# Fitting an antibody to a bacterial PIN domain

An asparagine stood out on one helix of the target, a bacterial PIN domain-containing protein. It offered hydrogen bonds right beside an oily patch of leucine and isoleucine, and the starting antibody Fv lay across both. Every structure and binding outcome here was a computational prediction, and none came from an assay.

Target sequence: MYLLDTDHISILDRGGQQAQQLLKKLAAITSSEVATTIITYEEQMRGWLSYIAKTSSIETQVVAYRRLEKHLANYRTIPIVGFDEKAGQVFQELRVTYPRLGSMDLKIAAISMVNQAILLTRNLSDFGQIAGLRAEDWTITGN

Starting antibody: VH: QVQLVQSGAEVKKPGASVKVSCKAFGYISIFELFHWVRQAPGQGLEWVGWINIEIDVTNYAQKFQGRVTMTRDTSISTAYMELSRLRSDDTAVYYCARSKIFLNRGLIWGQGTMVTVSS VL: DIQMTQSPSSVSASVGDRVTIACRASESIRNYLNWYQQRPGKAPQLLIYAASRLKSGVPSRFSGSGSGTDFTLTINSLQPEDFATYYCQQGYKDPLTFGGGTKLEIK

Predicted starting complex, target first:
Amino acid sequence: MYLLDTDHISILDRGGQQAQQLLKKLAAITSSEVATTIITYEEQMRGWLSYIAKTSSIETQVVAYRRLEKHLANYRTIPIVGFDEKAGQVFQELRVTYPRLGSMDLKIAAISMVNQAILLTRNLSDFGQIAGLRAEDWTITGN
Amino acid sequence: QVQLVQSGAEVKKPGASVKVSCKAFGYISIFELFHWVRQAPGQGLEWVGWINIEIDVTNYAQKFQGRVTMTRDTSISTAYMELSRLRSDDTAVYYCARSKIFLNRGLIWGQGTMVTVSS
Amino acid sequence: DIQMTQSPSSVSASVGDRVTIACRASESIRNYLNWYQQRPGKAPQLLIYAASRLKSGVPSRFSGSGSGTDFTLTINSLQPEDFATYYCQQGYKDPLTFGGGTKLEIK
């Protein structure tokens, strides 16, 4: 199983050459499922709600709600892995071991570890510190 | 519930091109593929290729490479397939179909577009 | 390319019969096998996905089984509306490939 972090979904959503290369890599996976986490969904929703709250013109509001509808469409079509009791227990252990890492990142790591997944993220500097977590950056060009 | 609506039947001469459209209703996910599959009269099903509408990425069957072009218009949620240098054995019903990028989830088909190539 | 071989190419059966249709892949496709029904003059319709998962709204008399290379579609208690052509399709590798079809005729 491959789990998309927020940055990987955002690159696909933005489009362009990086999105095209990333989609081709994802479409070539024949032996594993692609999913995201409920924590990724929470992070993106908080960002979009904050953005909508800051819009002042009707024109910017129309654009903001249209993007929210596209966001909903994406999350209706990709599997979402939840934060269950096993992930909660792993999260508590990670929080003790890695007290300087953010709680949302540690929840994503816990979900990834209990599902024996590879986390797709640009944040290898933080996730790479976590023992037993498999993390890769598929947004790197030329590989 | 109507999910995919295709353009109407076409009659073309050999050497011409044809462009078939497929309109999806609602917002299209970045995790979806739009396939084109054809069926000659009395024959089986043949995959032509797919496009991701939102990202504009395509993958064509080798047989059609160089003759097929798949495009889209995201403003109206529409995929297009253009087949050039038509010959009589291109006569078929052309189906569009949507799937998730996980191809063990199956295809959901449009109604089909008959393309007839005759002199 | 992954070749998909269906058998039989046609079958005649009576209402109430049990019918089985076989599909073989030239290499392992795991569970990336889908089944479609095509009624005369209509588009194909998804019956079974992931080898054995029944699509919502499809009658429970349809079932799919198998993994790897050998797959079966079973229709229990055949109904008049089940006369159609049935196709298997692999989604494991591009190009997507279909079986040659099985025409089911009801006596």

Residues were numbered sequentially along each chain, without an antibody numbering scheme. In each trial, a script changed the parent sequence, meaning the best design up to that point.

## 1. Heavy-chain F31S

Heavy-chain F31, in the CDR-H1 loop, rested against target L4, L12, I78 and that asparagine, N74. The predicted consequence of F31S was greatly weakened binding. No reliable pose emerged, and the change was dropped. Serine was probably too small and polar to replace the ring on this oily patch.

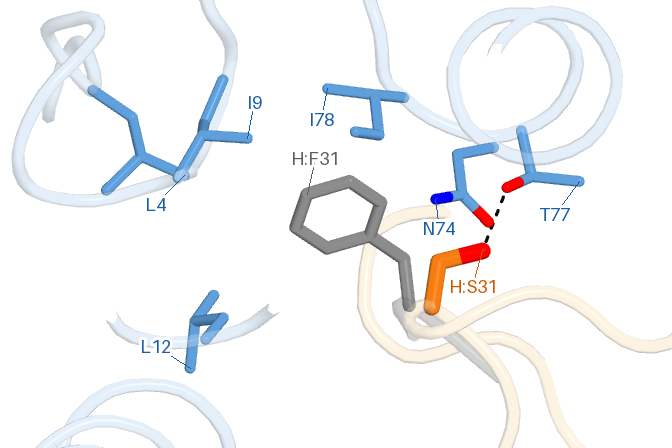
Heavy-chain F31S near target L4, L12, N74 and I78, with the old side chain gray, the new one orange and target residues blue. Dashes in these pictures mark polar contacts in a single prediction; the text follows the consensus of the predictions, so the two can differ.

## 2. Heavy-chain S29R+F31T

Heavy-chain S29 had hydrogen-bonded to target N74 and T77, beside the patch under heavy-chain F31. With S29R+F31T, predicted affinity was severely compromised, and the parent sequence stayed. The antibody could not be placed confidently. A bulky arginine, the missing ring or both could have been responsible.

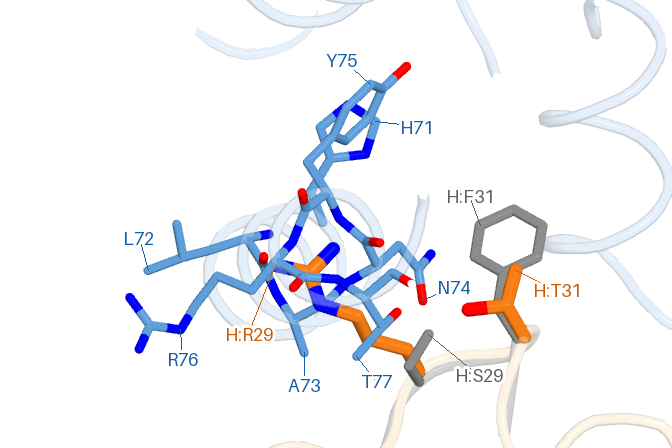
Heavy-chain S29R+F31T laid onto the earlier design's pose, near target A73, N74, R76 and T77.

## 3. Heavy-chain Y27H+F31Q

Heavy-chain Y27 had lain along target R66, E69 and K70, hydrogen-bonding to E69, while heavy-chain F31 covered the oily patch. Against the parent sequence, the computed outcome for Y27H+F31Q was a large loss. The pair gave no dependable structure and was discarded. Polar glutamine plausibly suited the patch poorly, though histidine may have contributed.

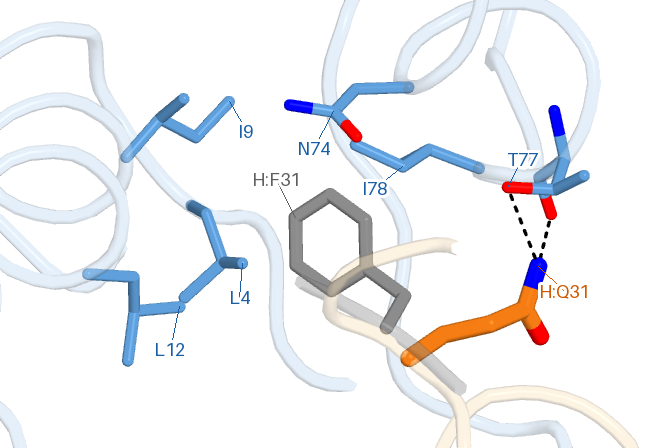
Heavy-chain F31Q among target L4, L12, N74 and I78.

## 4. Heavy-chain E32N+D56H

Heavy-chain E32 had leaned on target T77, and heavy-chain D56, in CDR-H2, had made a backbone hydrogen bond to target Q20. On this prediction, E32N+D56H made binding weaker, so neither was kept. Both new residues only grazed those partners. Some contacts formed elsewhere, but heavy-chain I55 lost target L12, suggesting a less snug fit.

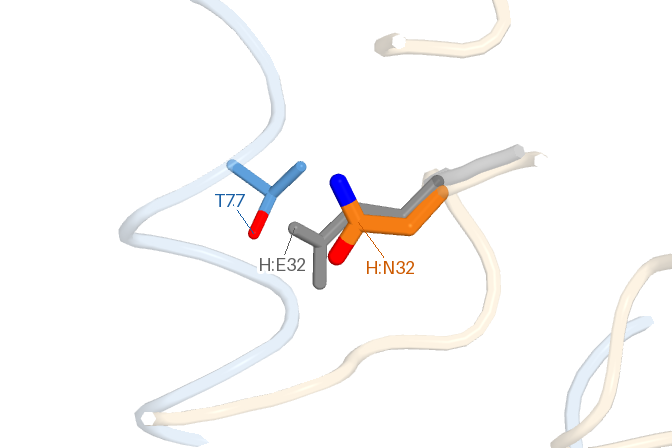
Heavy-chain E32N beside target T77.

## 5. Heavy-chain S29N+E32Q

Heavy-chain S29 and E32 had both touched target T77, with the serine also bonding to target N74. The expected effect of S29N+E32Q was much weaker binding, and the pair was dropped. Without a trustworthy pose, contacts could not explain the loss.

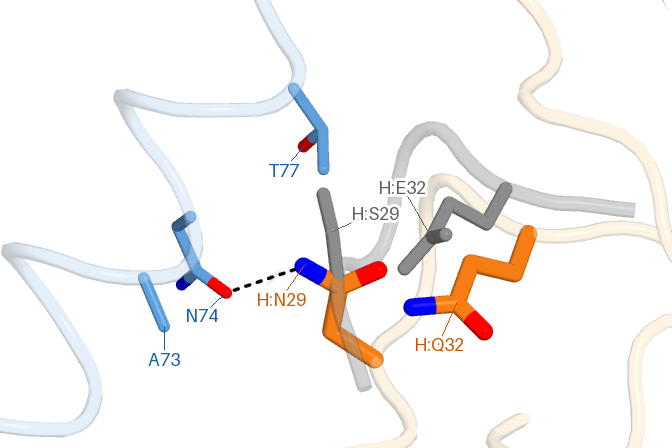
Heavy-chain S29N+E32Q near target A73, N74 and T77.

## 6. Heavy-chain E32Q

Alone, heavy-chain E32Q removed the charge from a side chain resting on target T77. Once it was made, the modelled interaction was about as strong as before, and the parent sequence stayed. Glutamine only brushed T77, and heavy-chain S29 lost its hydrogen bond to target N74. The charge seemed dispensable, which implicated S29N, alone or in combination, in the previous loss.

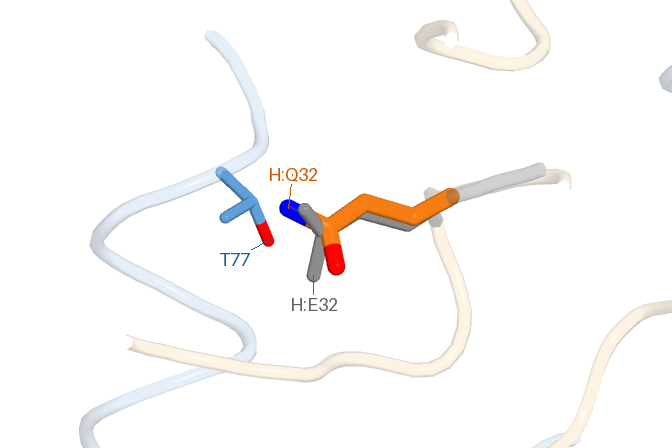
Heavy-chain E32Q beside target T77.

## 7. Heavy-chain F31I

Heavy-chain F31I put a branched hydrocarbon where the ring had met target L4, L12, N74 and I78. The predicted consequence was sharply weakened binding. No credible pose resulted, and phenylalanine stayed. Oiliness alone was apparently insufficient, so the ring's size and flatness probably mattered.

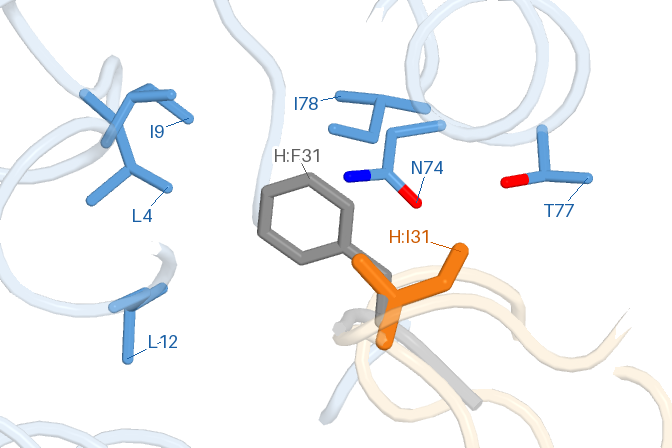
Heavy-chain F31I among target L4, L12, N74 and I78.

## 8. Heavy-chain F31S + light-chain Y32Q

This trial paired heavy-chain F31S, over the oily patch, with light-chain Y32Q, at a CDR-L1 tyrosine that had hydrogen-bonded to the backbone of target T30. Computed affinity was badly compromised, the pose was uncertain, and both changes were discarded. F31S had done similar damage alone, so little could be learned about the glutamine.

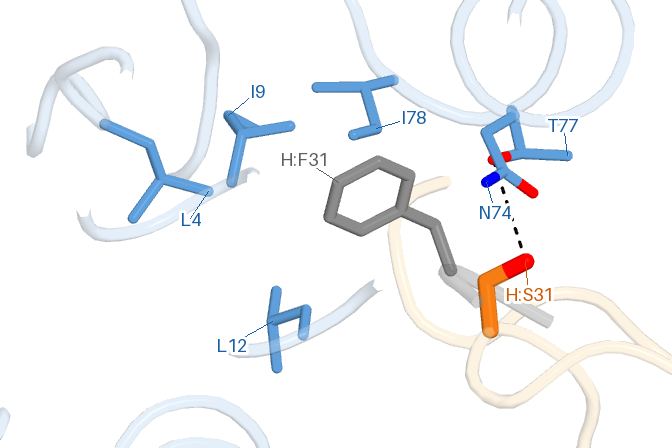
Heavy-chain F31S with target L4, L12, N74 and I78.

## 9. Heavy-chain L103K + light-chain Y92R

Heavy-chain L103, in CDR-H3, had made no lasting target contact, while light-chain Y92, in CDR-L3, rested on target T30. The predicted outcome for L103K+Y92R was a large gain over the parent sequence, and both were carried forward.

The lysine also lacked a steady partner, the arginine skimmed target I29 and T30, and heavy-chain I101 picked up target L26. These modest shifts did not explain the gain, and neither change could be credited alone.

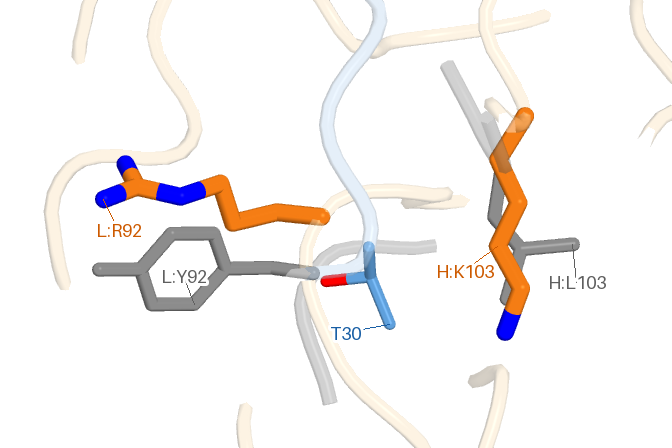
Light-chain Y92R and heavy-chain L103K, shown with target T30.

## 10. Heavy-chain K100Y

Heavy-chain K100, in CDR-H3, had lain against target T77. On this prediction, K100Y made binding stronger, and it joined the parent sequence. Tyrosine kept that contact, while heavy-chain K103 gained a hydrogen bond to the backbone of target I29 and light-chain K93 reached target T30. The stiffer side chain may have helped settle the loops.

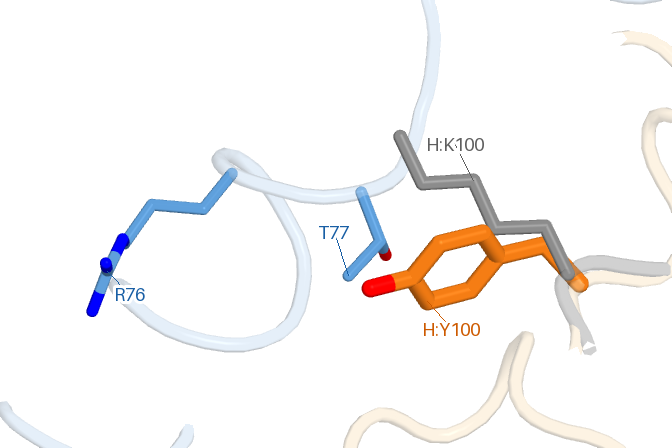
Heavy-chain K100Y near target R76 and T77.

## 11. Heavy-chain E32D + light-chain Y32R

By now, heavy-chain E32 only grazed target T77, and light-chain Y32 lightly touched target S32 and E33. The expected effect of heavy-chain E32D with light-chain Y32R was far weaker binding, so the pair was dropped.

Aspartate held no steady contact, and arginine merely brushed target T30 and S31. Heavy-chain I55 lost target L12 and A19, and heavy-chain D56 lost its bond to target Q20, suggesting that CDR-H2 had loosened.

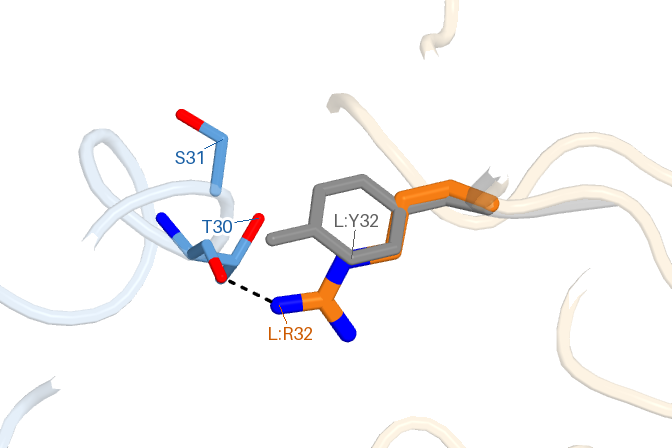
Light-chain Y32R near target T30 and S31, with the old binder laid onto the new pose.

## 12. Heavy-chain I101L + light-chain Y32R

Heavy-chain I101 had sat against target L23 and L26, while light-chain Y32 skimmed target S32 and E33. Once I101L+Y32R was made, the modelled interaction was strengthened, and both entered the parent sequence.

Leucine met target L23 and A27, and arginine formed a salt bridge with target E33. Heavy-chain F102 traded target P79 for L26, while heavy-chain K103 lost its bonds to the backbone of target A27 and I29. Charge pairing and repacking could both have helped, but neither change was isolated. The arginine's effect in trial 11 likewise remained unknown.

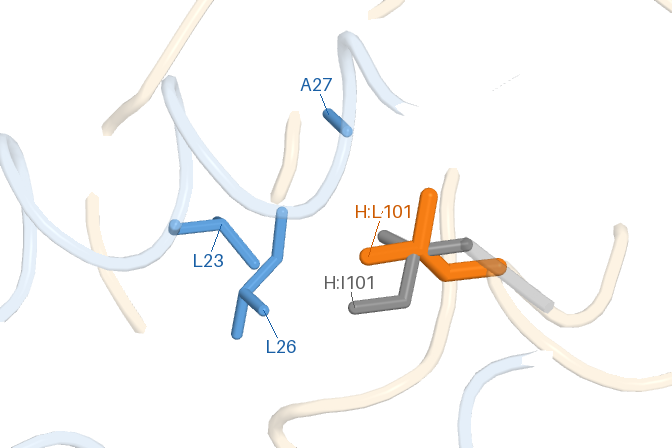
Heavy-chain I101L beside target L23, L26 and A27.

## 13. Heavy-chain F31W+F102W

Heavy-chain F31 now touched target L12, N74, T77 and I78, and heavy-chain F102 touched target L26, V34 and I78. The predicted consequence of F31W+F102W was weakened binding, so both phenylalanines stayed.

Heavy-chain W31 added target L4 and hydrogen-bonded to the backbone of target N74, while heavy-chain W102 bonded to that of target L26. However, heavy-chain S29, I30 and E32 each gave up contact. The larger rings may have displaced their neighbours.

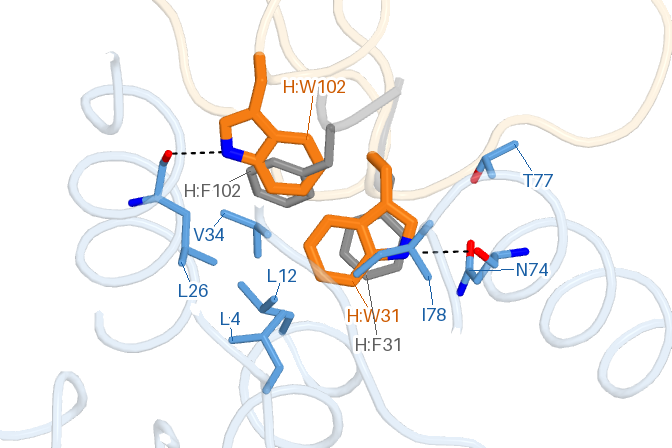
Heavy-chain F31W+F102W among target L4, L12, L26, V34, N74 and I78.

## 14. Heavy-chain Y27K+F31Q

Heavy-chain Y27 had hydrogen-bonded to target E69 and lain against target K70, while heavy-chain F31 still covered the oily patch. With Y27K+F31Q, computed affinity was severely compromised, and the pair was discarded. No reliable pose showed whether lysine could pair with target E69. Losing the ring was again a likely cause.

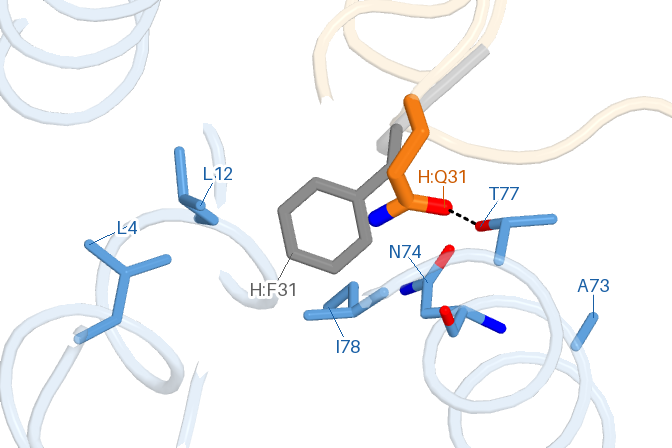
Heavy-chain F31Q near target L12, N74, T77 and I78.

## 15. Heavy-chain L101V

Heavy-chain L101V shortened the side chain resting on target L23 and A27. Against the parent sequence, the predicted outcome was a large loss, and leucine stayed. Valine kept the same partners, but heavy-chain F102 lost target L26 and heavy-chain F31 traded target T77 for L4. Being smaller than leucine or isoleucine, valine may have underfilled the space and shifted the loops.

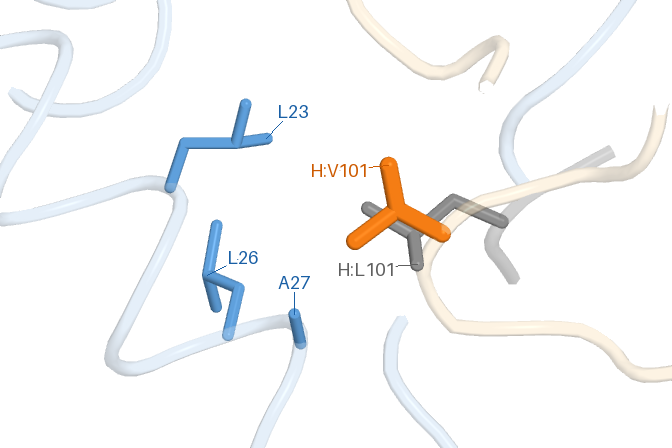
Heavy-chain L101V beside target L23, L26 and A27.

## What the target favored

The best design came from trial 12 and was predicted to bind far better than the start, with a confidently modelled interface. It carried heavy-chain K100Y+I101L+L103K and light-chain Y32R+Y92R.

Final antibody: VH: QVQLVQSGAEVKKPGASVKVSCKAFGYISIFELFHWVRQAPGQGLEWVGWINIEIDVTNYAQKFQGRVTMTRDTSISTAYMELSRLRSDDTAVYYCARSYLFKNRGLIWGQGTMVTVSS VL: DIQMTQSPSSVSASVGDRVTIACRASESIRNRLNWYQQRPGKAPQLLIYAASRLKSGVPSRFSGSGSGTDFTLTINSLQPEDFATYYCQQGRKDPLTFGGGTKLEIK

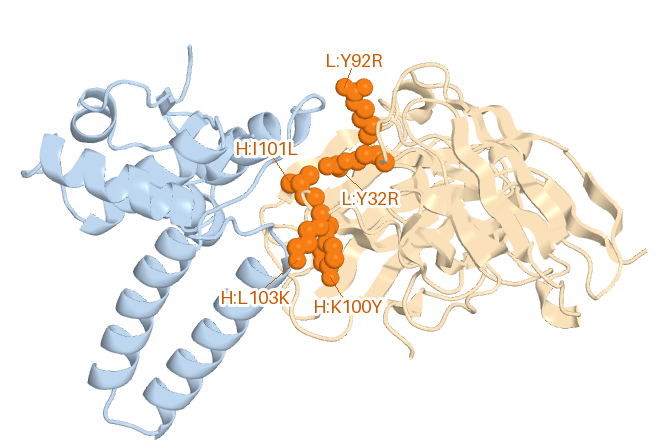
The whole final complex, with the target pale blue, the antibody pale orange and side chains that differ from the start as orange spheres.

The predictions favored a closely fitted hydrophobic core. That meant phenylalanine at heavy-chain 31 against target L12 and I78, leucine at heavy-chain 101 against target L23 and A27, and tyrosine at heavy-chain 100 on target T77. Heavy-chain I30, I55 and F102 extended the packing, and the small heavy-chain S29 bonded to target N74 and T77, though none of these was tested alone.

Around that core, the favored combinations brought positive side chains. Light-chain R32 paired with target E33, while light-chain R92 and heavy-chain K103 bonded to the target backbone at T30 and R76, respectively.

The predictions argued against removing the ring at heavy-chain 31 or shrinking heavy-chain 101. Less directly, paired changes warned against enlarging heavy-chain S29, shortening heavy-chain E32, or putting tryptophan at both heavy-chain 31 and 102, even when that added hydrogen bonds.